The target was ferrous iron transport protein A from Desulfovibrionaceae.

Target sequence: MDRREDDNRTHLGAIAPGGQCTVARVGCDGCLGQRLGDLGLVPGETVTVVRNAPLRDPIEIKVSGFLVSLRRCEASLVEVTAK

Starting minibinder: EEKFEKVLRNLGIDPEDLDKYVSKPAEEIEDELRTRLTEAYEEDEDANLMEAEYKRNGKNYQVFVLLHKGKTYVKVKKQ

Predicted starting complex, target first:
């Protein structure tokens, strides 16, 4: 295992409602990656997942004090460190 | 509030111009935009909805931003 035990890396779509995480990386390039960054999903940012039901769009998150609705496929591209 | 202002500016929205987006009662705005979001997803189209409370000059606003098909739709509820 190359990673240290304090690395709780996962993706935004796996965070349960009420959970907090920190954005580590957005795993896509181009317009989608830029759009996610424009919405405030940038490395170092704290995110709280408000609503996340399996197999259902959207996922609702809180970032920088405002609510954002994402598709599950978009959320899966946002790598986070769970808290 | 400063982070939200930065997000608005990144989307091409001037926080000083929010009053120009004030429209009908907030319940109609929220329902309309959430319906548009759901319809976009049913058509397998990219869409994002942002919602924030924003305070400026002692006034409270509730701001909704829908991103759909490369276009930005802004509606504001003045509280």
């Amino acid at each position: 295992m190359d990673r240290r035990e304090d690395d709780n890396r996962t993706h935004l779509g796996a965070i349960a409602p009420g959970g907090q995480c920190t954005v580590a990386r957005v795993g896509c390039d181009g317009c989608l990656g830029q759009r996610l960054g424009d919405l405030g999903l940038v490395p170092g940012e704290t995110v709280t997942v408000v609503r996340n039901a399996p197999l259902r769009d959207p996922i609702e998150i809180k970032v920088s004090g405002f609510l954002v609705s994402l598709r599950r496929c978009e959320a899966s591209l946002v790598e986070v460190t769970a808290k | 509030e400063e982070k939200f202002e930065k997000v608005l500016r990144n989307l091409g929205i001037d926080p000083e111009d929010l009053d120009k987006y004030v429209s009908k009662p907030a319940e109609e705005i929220e329902d309309e935009l959430r319906t548009r979001l759901t319809e976009a997803y049913e058509e397998d189209e990219d869409a994002n909805l942002m919602e924030a409370e924003y305070k400026r000059n002692g006034k409270n606003y509730q701001v909704f931003v829908l991103l759909h098909k490369g276009k930005t739709y802004v509606k504001v509820k003045k509280q």

All structures and changes in binding described here were predicted by computation, and none was confirmed by measurement.

## Mutant 1: E45D/M50D

The binder's loop residue E45 grazed the target's R71, while M50, on strand 1, lay against the target's L39 and F66. Applied to the starting design, E45D/M50D was predicted to disfavor binding severely and was dropped. No reliable complex emerged. Burying a carboxylate against hydrophobic side chains was probably costly, though neither replacement was tested alone.

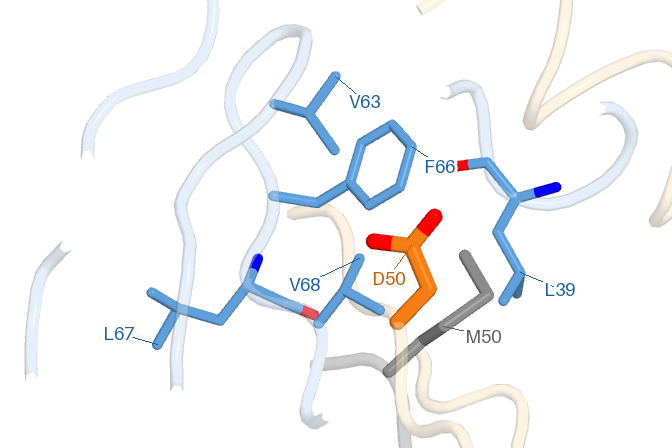
M50D laid onto the earlier pose near target L39 and F66, with the old side chain gray, the new one orange and target residues blue. Each close-up shows one of several predicted models, with close polar atoms joined by dashes; the text counts only contacts that most of the models share.

## Mutant 2: M50N/E51Y

This pair replaced M50 again, along with E51, which leaned on the target's L67 and hydrogen-bonded to it backbone to backbone. The mutant was expected to bind far less avidly than the starting design and was discarded. Its placement on the target was again uncertain. Even an uncharged polar group may have suited position 50 poorly, although the bulky tyrosine could have contributed.

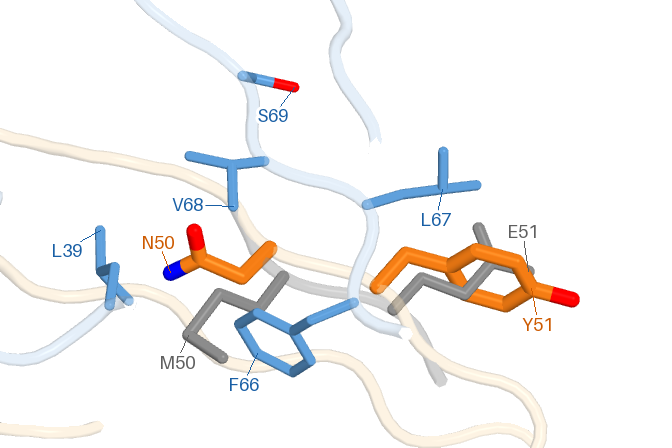
M50N/E51Y near target L39, F66 and L67.

## Mutant 3: F4N/Y41F

F4, on the binder's helix 1, touched the target's F66, and Y41, on helix 2, covered the target's D57, P58 and R71. The mutant kept its predicted affinity but was not adopted. N4 reached target G65 and F66, and the binder's L8 also met F66, perhaps making up for the missing ring. F41 retained P58 and R71, suggesting that the tyrosine hydroxyl was dispensable.

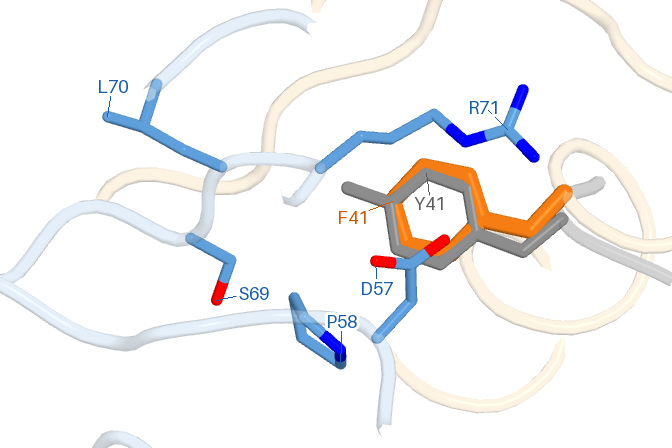
Y41F beside target D57, P58 and R71.

## Mutant 4: Y41L/D44G/N57K

Alongside Y41, this mutant replaced two binder loop residues: D44, which formed a salt bridge with the target's R71, and N57, which had no stable contact. The combination was computed to be binding-neutral, so the starting design remained. L41 covered the same residues as tyrosine, while G44 only brushed R71. Neither the aromatic ring nor that salt bridge appeared essential.

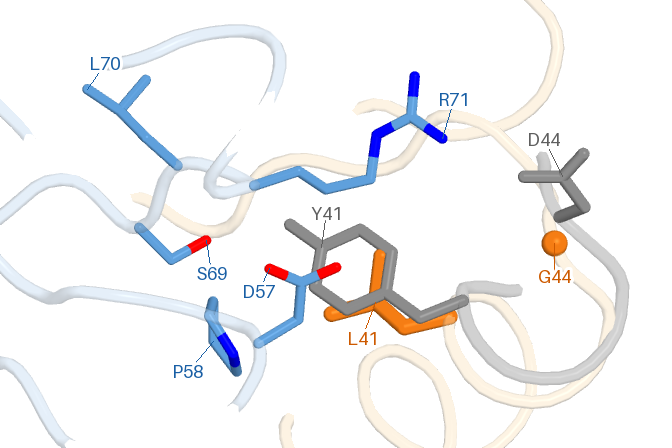
Y41L/D44G beside target D57, P58 and R71.

## Mutant 5: R34F/L49A

The binder's R34, on helix 2, paired with the target's E60 but also sat near the like-charged target R51. L49, on strand 1, made a backbone hydrogen bond with target S69. The mutant was predicted to bind less avidly than the starting design and was rejected. F34 found no lasting partner, and the binder's E51 lost its side-chain contact with target L67. A49 kept the backbone bond, but its smaller side chain may have supported the strand less well.

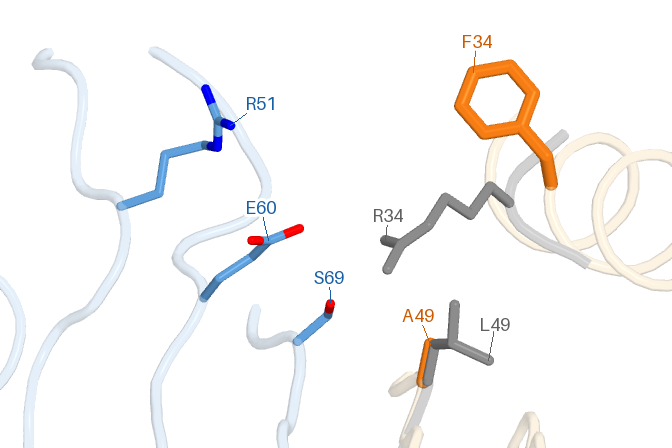
R34F/L49A with target R51, E60 and S69.

## Mutant 6: K3L/V7A/D46N

On binder helix 1, K3 formed a salt bridge with the target's E45 and touched its S64, while V7 met its F66. The binder's loop residue D46 bridged to target R35 but lay near target E74. Predicted affinity held level, and the mutant was set aside. L3 kept only S64, A7 left F66, and the R34 salt bridge to target E60 disappeared. N46 gave up both an attraction and a repulsion, which may have cancelled.

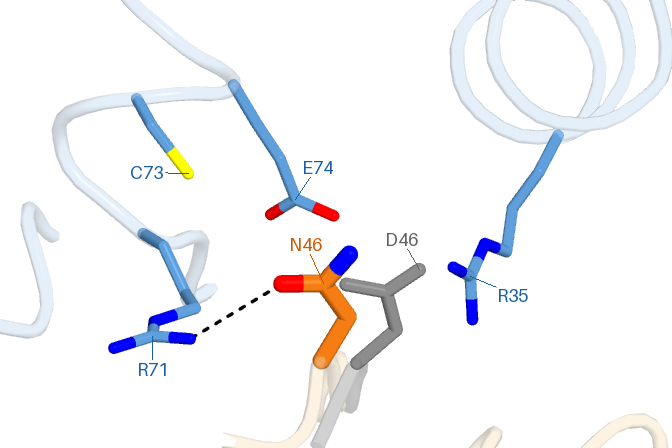
D46N among target R35, R71 and E74.

## Mutant 7: V7L/L37K/D46N

Here V7 and D46 were replaced together with L37, a helix 2 residue that skimmed the target's P58 and S69. The set was predicted to disfavor binding and was not kept. L7 reached both L39 and F66 on the target, but the binder's M50, E51 and R34 lost side-chain contacts with F66, L67 and E60, respectively. Since D46N had been tolerated in mutant 6, crowding by L7 or the new charge at 37 seemed likelier causes.

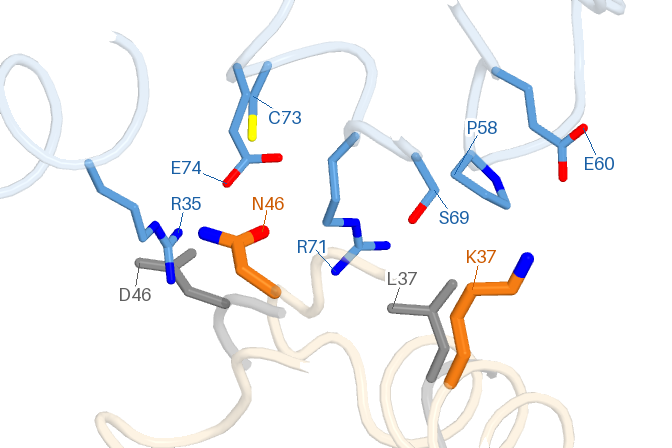
L37K/D46N near target R35, P58, E60 and E74.

## Mutant 8: R34L/Y41I/E51M

These replacements affected the binder residues facing the target's E60, its P58 patch and its L67. The mutant was expected to bind about as well as the starting design, which stayed in place. L34 made no lasting contact, I41 retained target D57 and P58, and M51 preserved both interactions with L67. Loss of the R34 salt bridge was therefore unlikely to explain mutant 5 by itself.

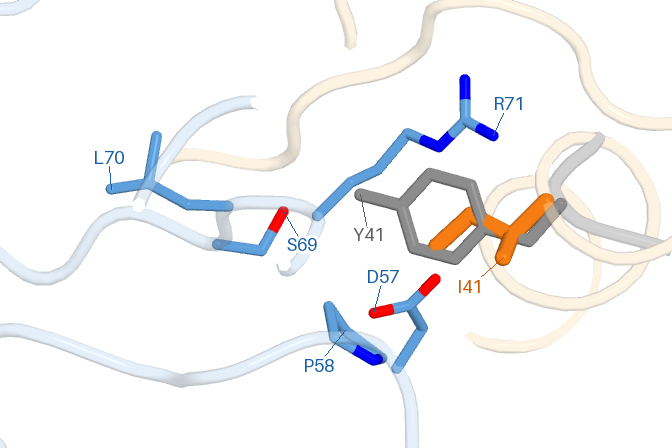
Y41I beside target D57, P58 and R71.

## Mutant 9: Y41R/A47F

Y41 was replaced along with A47, a strand 1 residue in slight contact with the target's S69 and E74. The mutant lost affinity in the prediction and was dropped. R41 no longer engaged the target, and F47 lay against target P58 instead. Arginine may have been repelled by the target's R71, or the new ring may have displaced it.

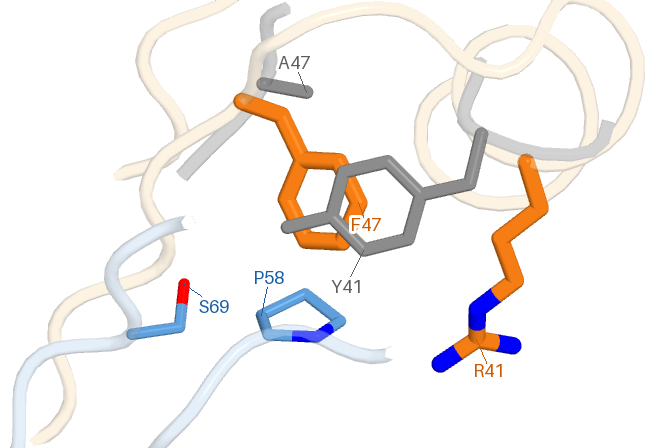
Y41R/A47F near target P58 and S69, with the old binder laid onto the new pose.

## Mutant 10: V7I/K75L

The binder's V7 rested on the target's F66, whereas K75, on strand 3, had no regular partner. The pair was modelled as binding-neutral and was not carried forward. I7 kept the F66 contact, as might be expected of a similar branched side chain, and L75 stayed out of the interface.

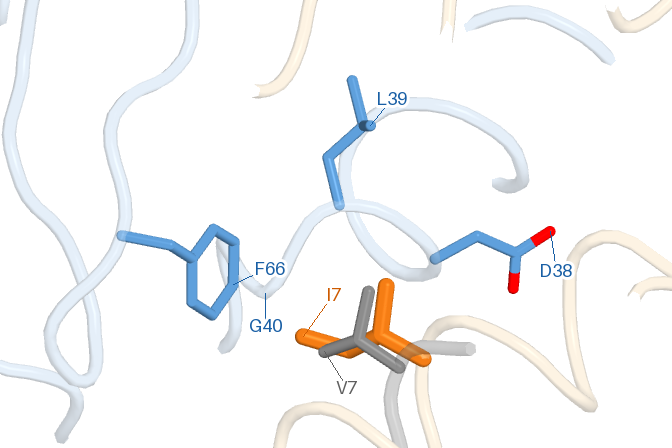
V7I near target L39 and F66.

## Mutant 11: E16D/Y41L/M50V

The binder's E16 lay in a loop without stable target contacts, Y41 covered the target's P58 patch, and M50 met its L39 and F66. This mutant was predicted to bind more avidly than the starting design and became the best design so far. L41 kept the tyrosine's contacts, V50 lightly touched target L39, F66, L67 and V68, and the binder's N10 gained a hydrogen bond to the backbone of target D38. Y41L had appeared in a neutral mutant, so valine, which is nonpolar and favors strands, was a plausible but unproven contributor.

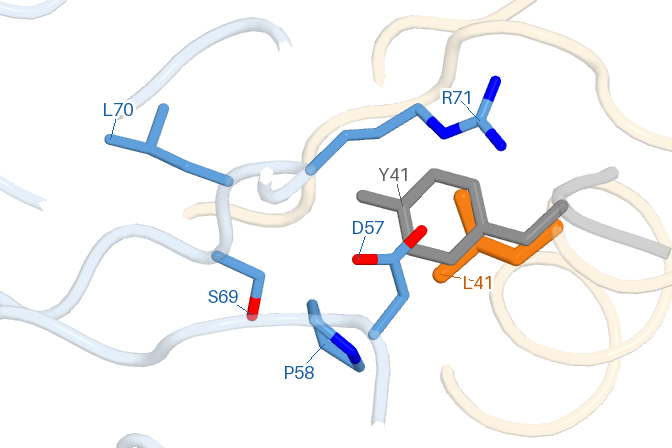
Y41L beside target D57, P58 and R71.

## Mutant 12: L41F/E45N/E51I

In the updated binder, L41 covered target D57, P58 and R71, E45 grazed R71, and E51 paired with target L67. The mutant matched the best design so far in predicted affinity and was not retained. F41 and N45 made the same contacts as before, while I51 kept only the backbone bond. That bond seemed to matter more than the side chain at 51.

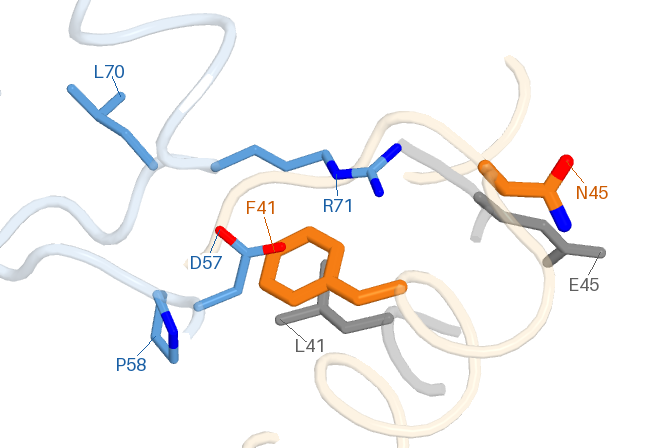
L41F/E45N near target D57, P58 and R71.

## Mutant 13: K6Q/L33Y

Neither K6, on binder helix 1, nor L33, on helix 2, touched the target consistently. Applied to the best design so far, K6Q/L33Y was predicted to favor binding, and both replacements were kept. The new residues also stayed clear of the target, so contacts did not explain the gain. An effect on the binder's own fold was possible.

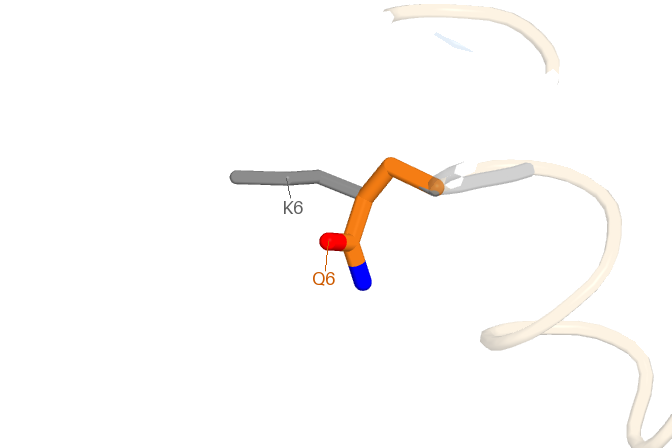
K6Q, with no target residue close enough to draw.

## Mutant 14: E2S/T35S

E2, near the binder's N terminus, and T35, on helix 2, also lacked stable target contacts. The mutant was expected to bind more avidly than the best design so far and replaced it. Neither serine engaged the target, but the binder's V50 now settled against target F66. Any benefit was presumably indirect.

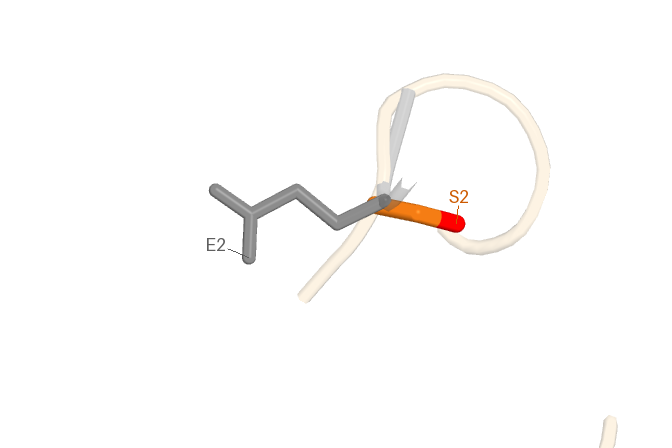
E2S, with no target residue close enough to draw.

## Mutant 15: L11Y/L67E

The binder's L11, on helix 1, brushed target D38 and L39, and its L67, on strand 2, lay against target R35 and L39. The mutant suffered a large loss of predicted affinity and was discarded. E67 formed a salt bridge with R35, but the binder's D46 lost its own, and both position 67 and N48 lost contact with target L39. The new charge pair probably could not repay the lost hydrophobic cover, though Y11, which only skimmed L39, may also have interfered.

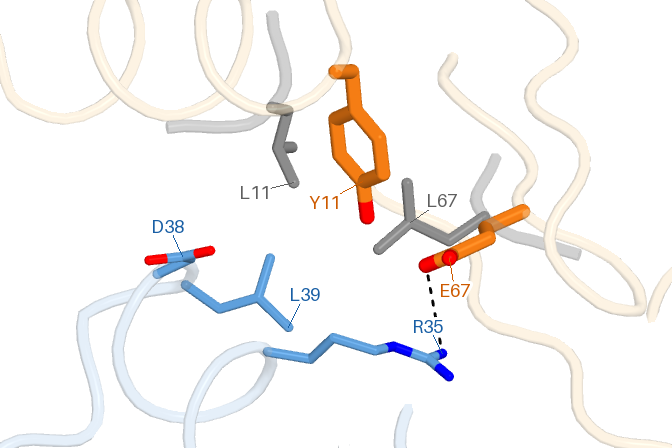
L11Y/L67E near target R35, D38 and L39.

## Mutant 16: F4Y/A47L

The binder's F4 rested on target F66, and A47 lightly touched target S69 and R71. The pair was computed to disfavor binding strongly and was rejected. Y4 still met F66, L47 grazed S69, and the binder's K3 slipped off target S64. These small shifts did not explain so large a loss, although mutant 9 had also enlarged position 47 and fared worse.

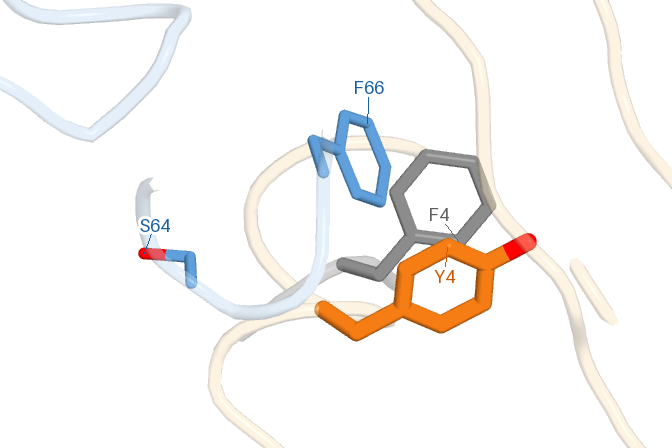
F4Y beside target S64 and F66.

## What the target wants

The best design overall was mutant 14, carrying E2S/K6Q/E16D/L33Y/T35S/Y41L/M50V. It had a confidently modelled interface and was predicted to bind far better than the start.

Final sequence: ESKFEQVLRNLGIDPDDLDKYVSKPAEEIEDEYRSRLTEALEEDEDANLVEAEYKRNGKNYQVFVLLHKGKTYVKVKKQ

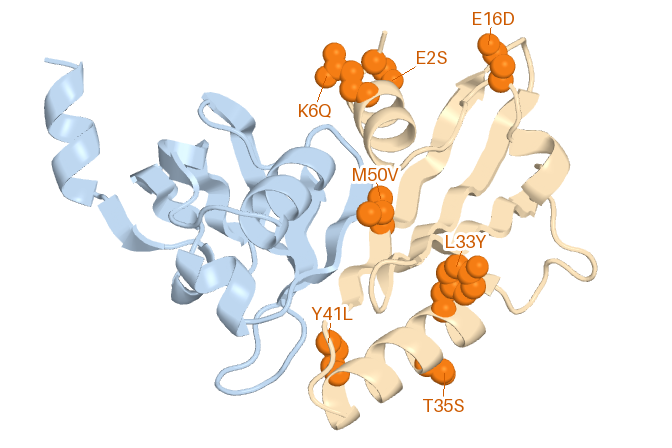
The final complex, with the target pale blue, the binder pale orange and side chains that differ from the start as orange spheres.

The predictions favored a binder strand paired, through the backbones of positions 49 and 51, with the target's S69 and L67. Beside it, the target's L39 and F66 were covered by the binder's nonpolar F4, V7, V50 and L67. Binder position 41 accepted aromatic or aliphatic side chains over target P58. The binder's N48 hydrogen-bonded to target R35, E74 and S69, but was never varied. Salt bridges from binder positions 3, 34, 44 and 46 each seemed expendable.

Because replacements came in groups, the cautions remained inferences. The predictions favored avoiding polar residues at binder position 50, charges at 37, 41 and 67, and added bulk at 11 and 47, and they favored keeping leucine at 49.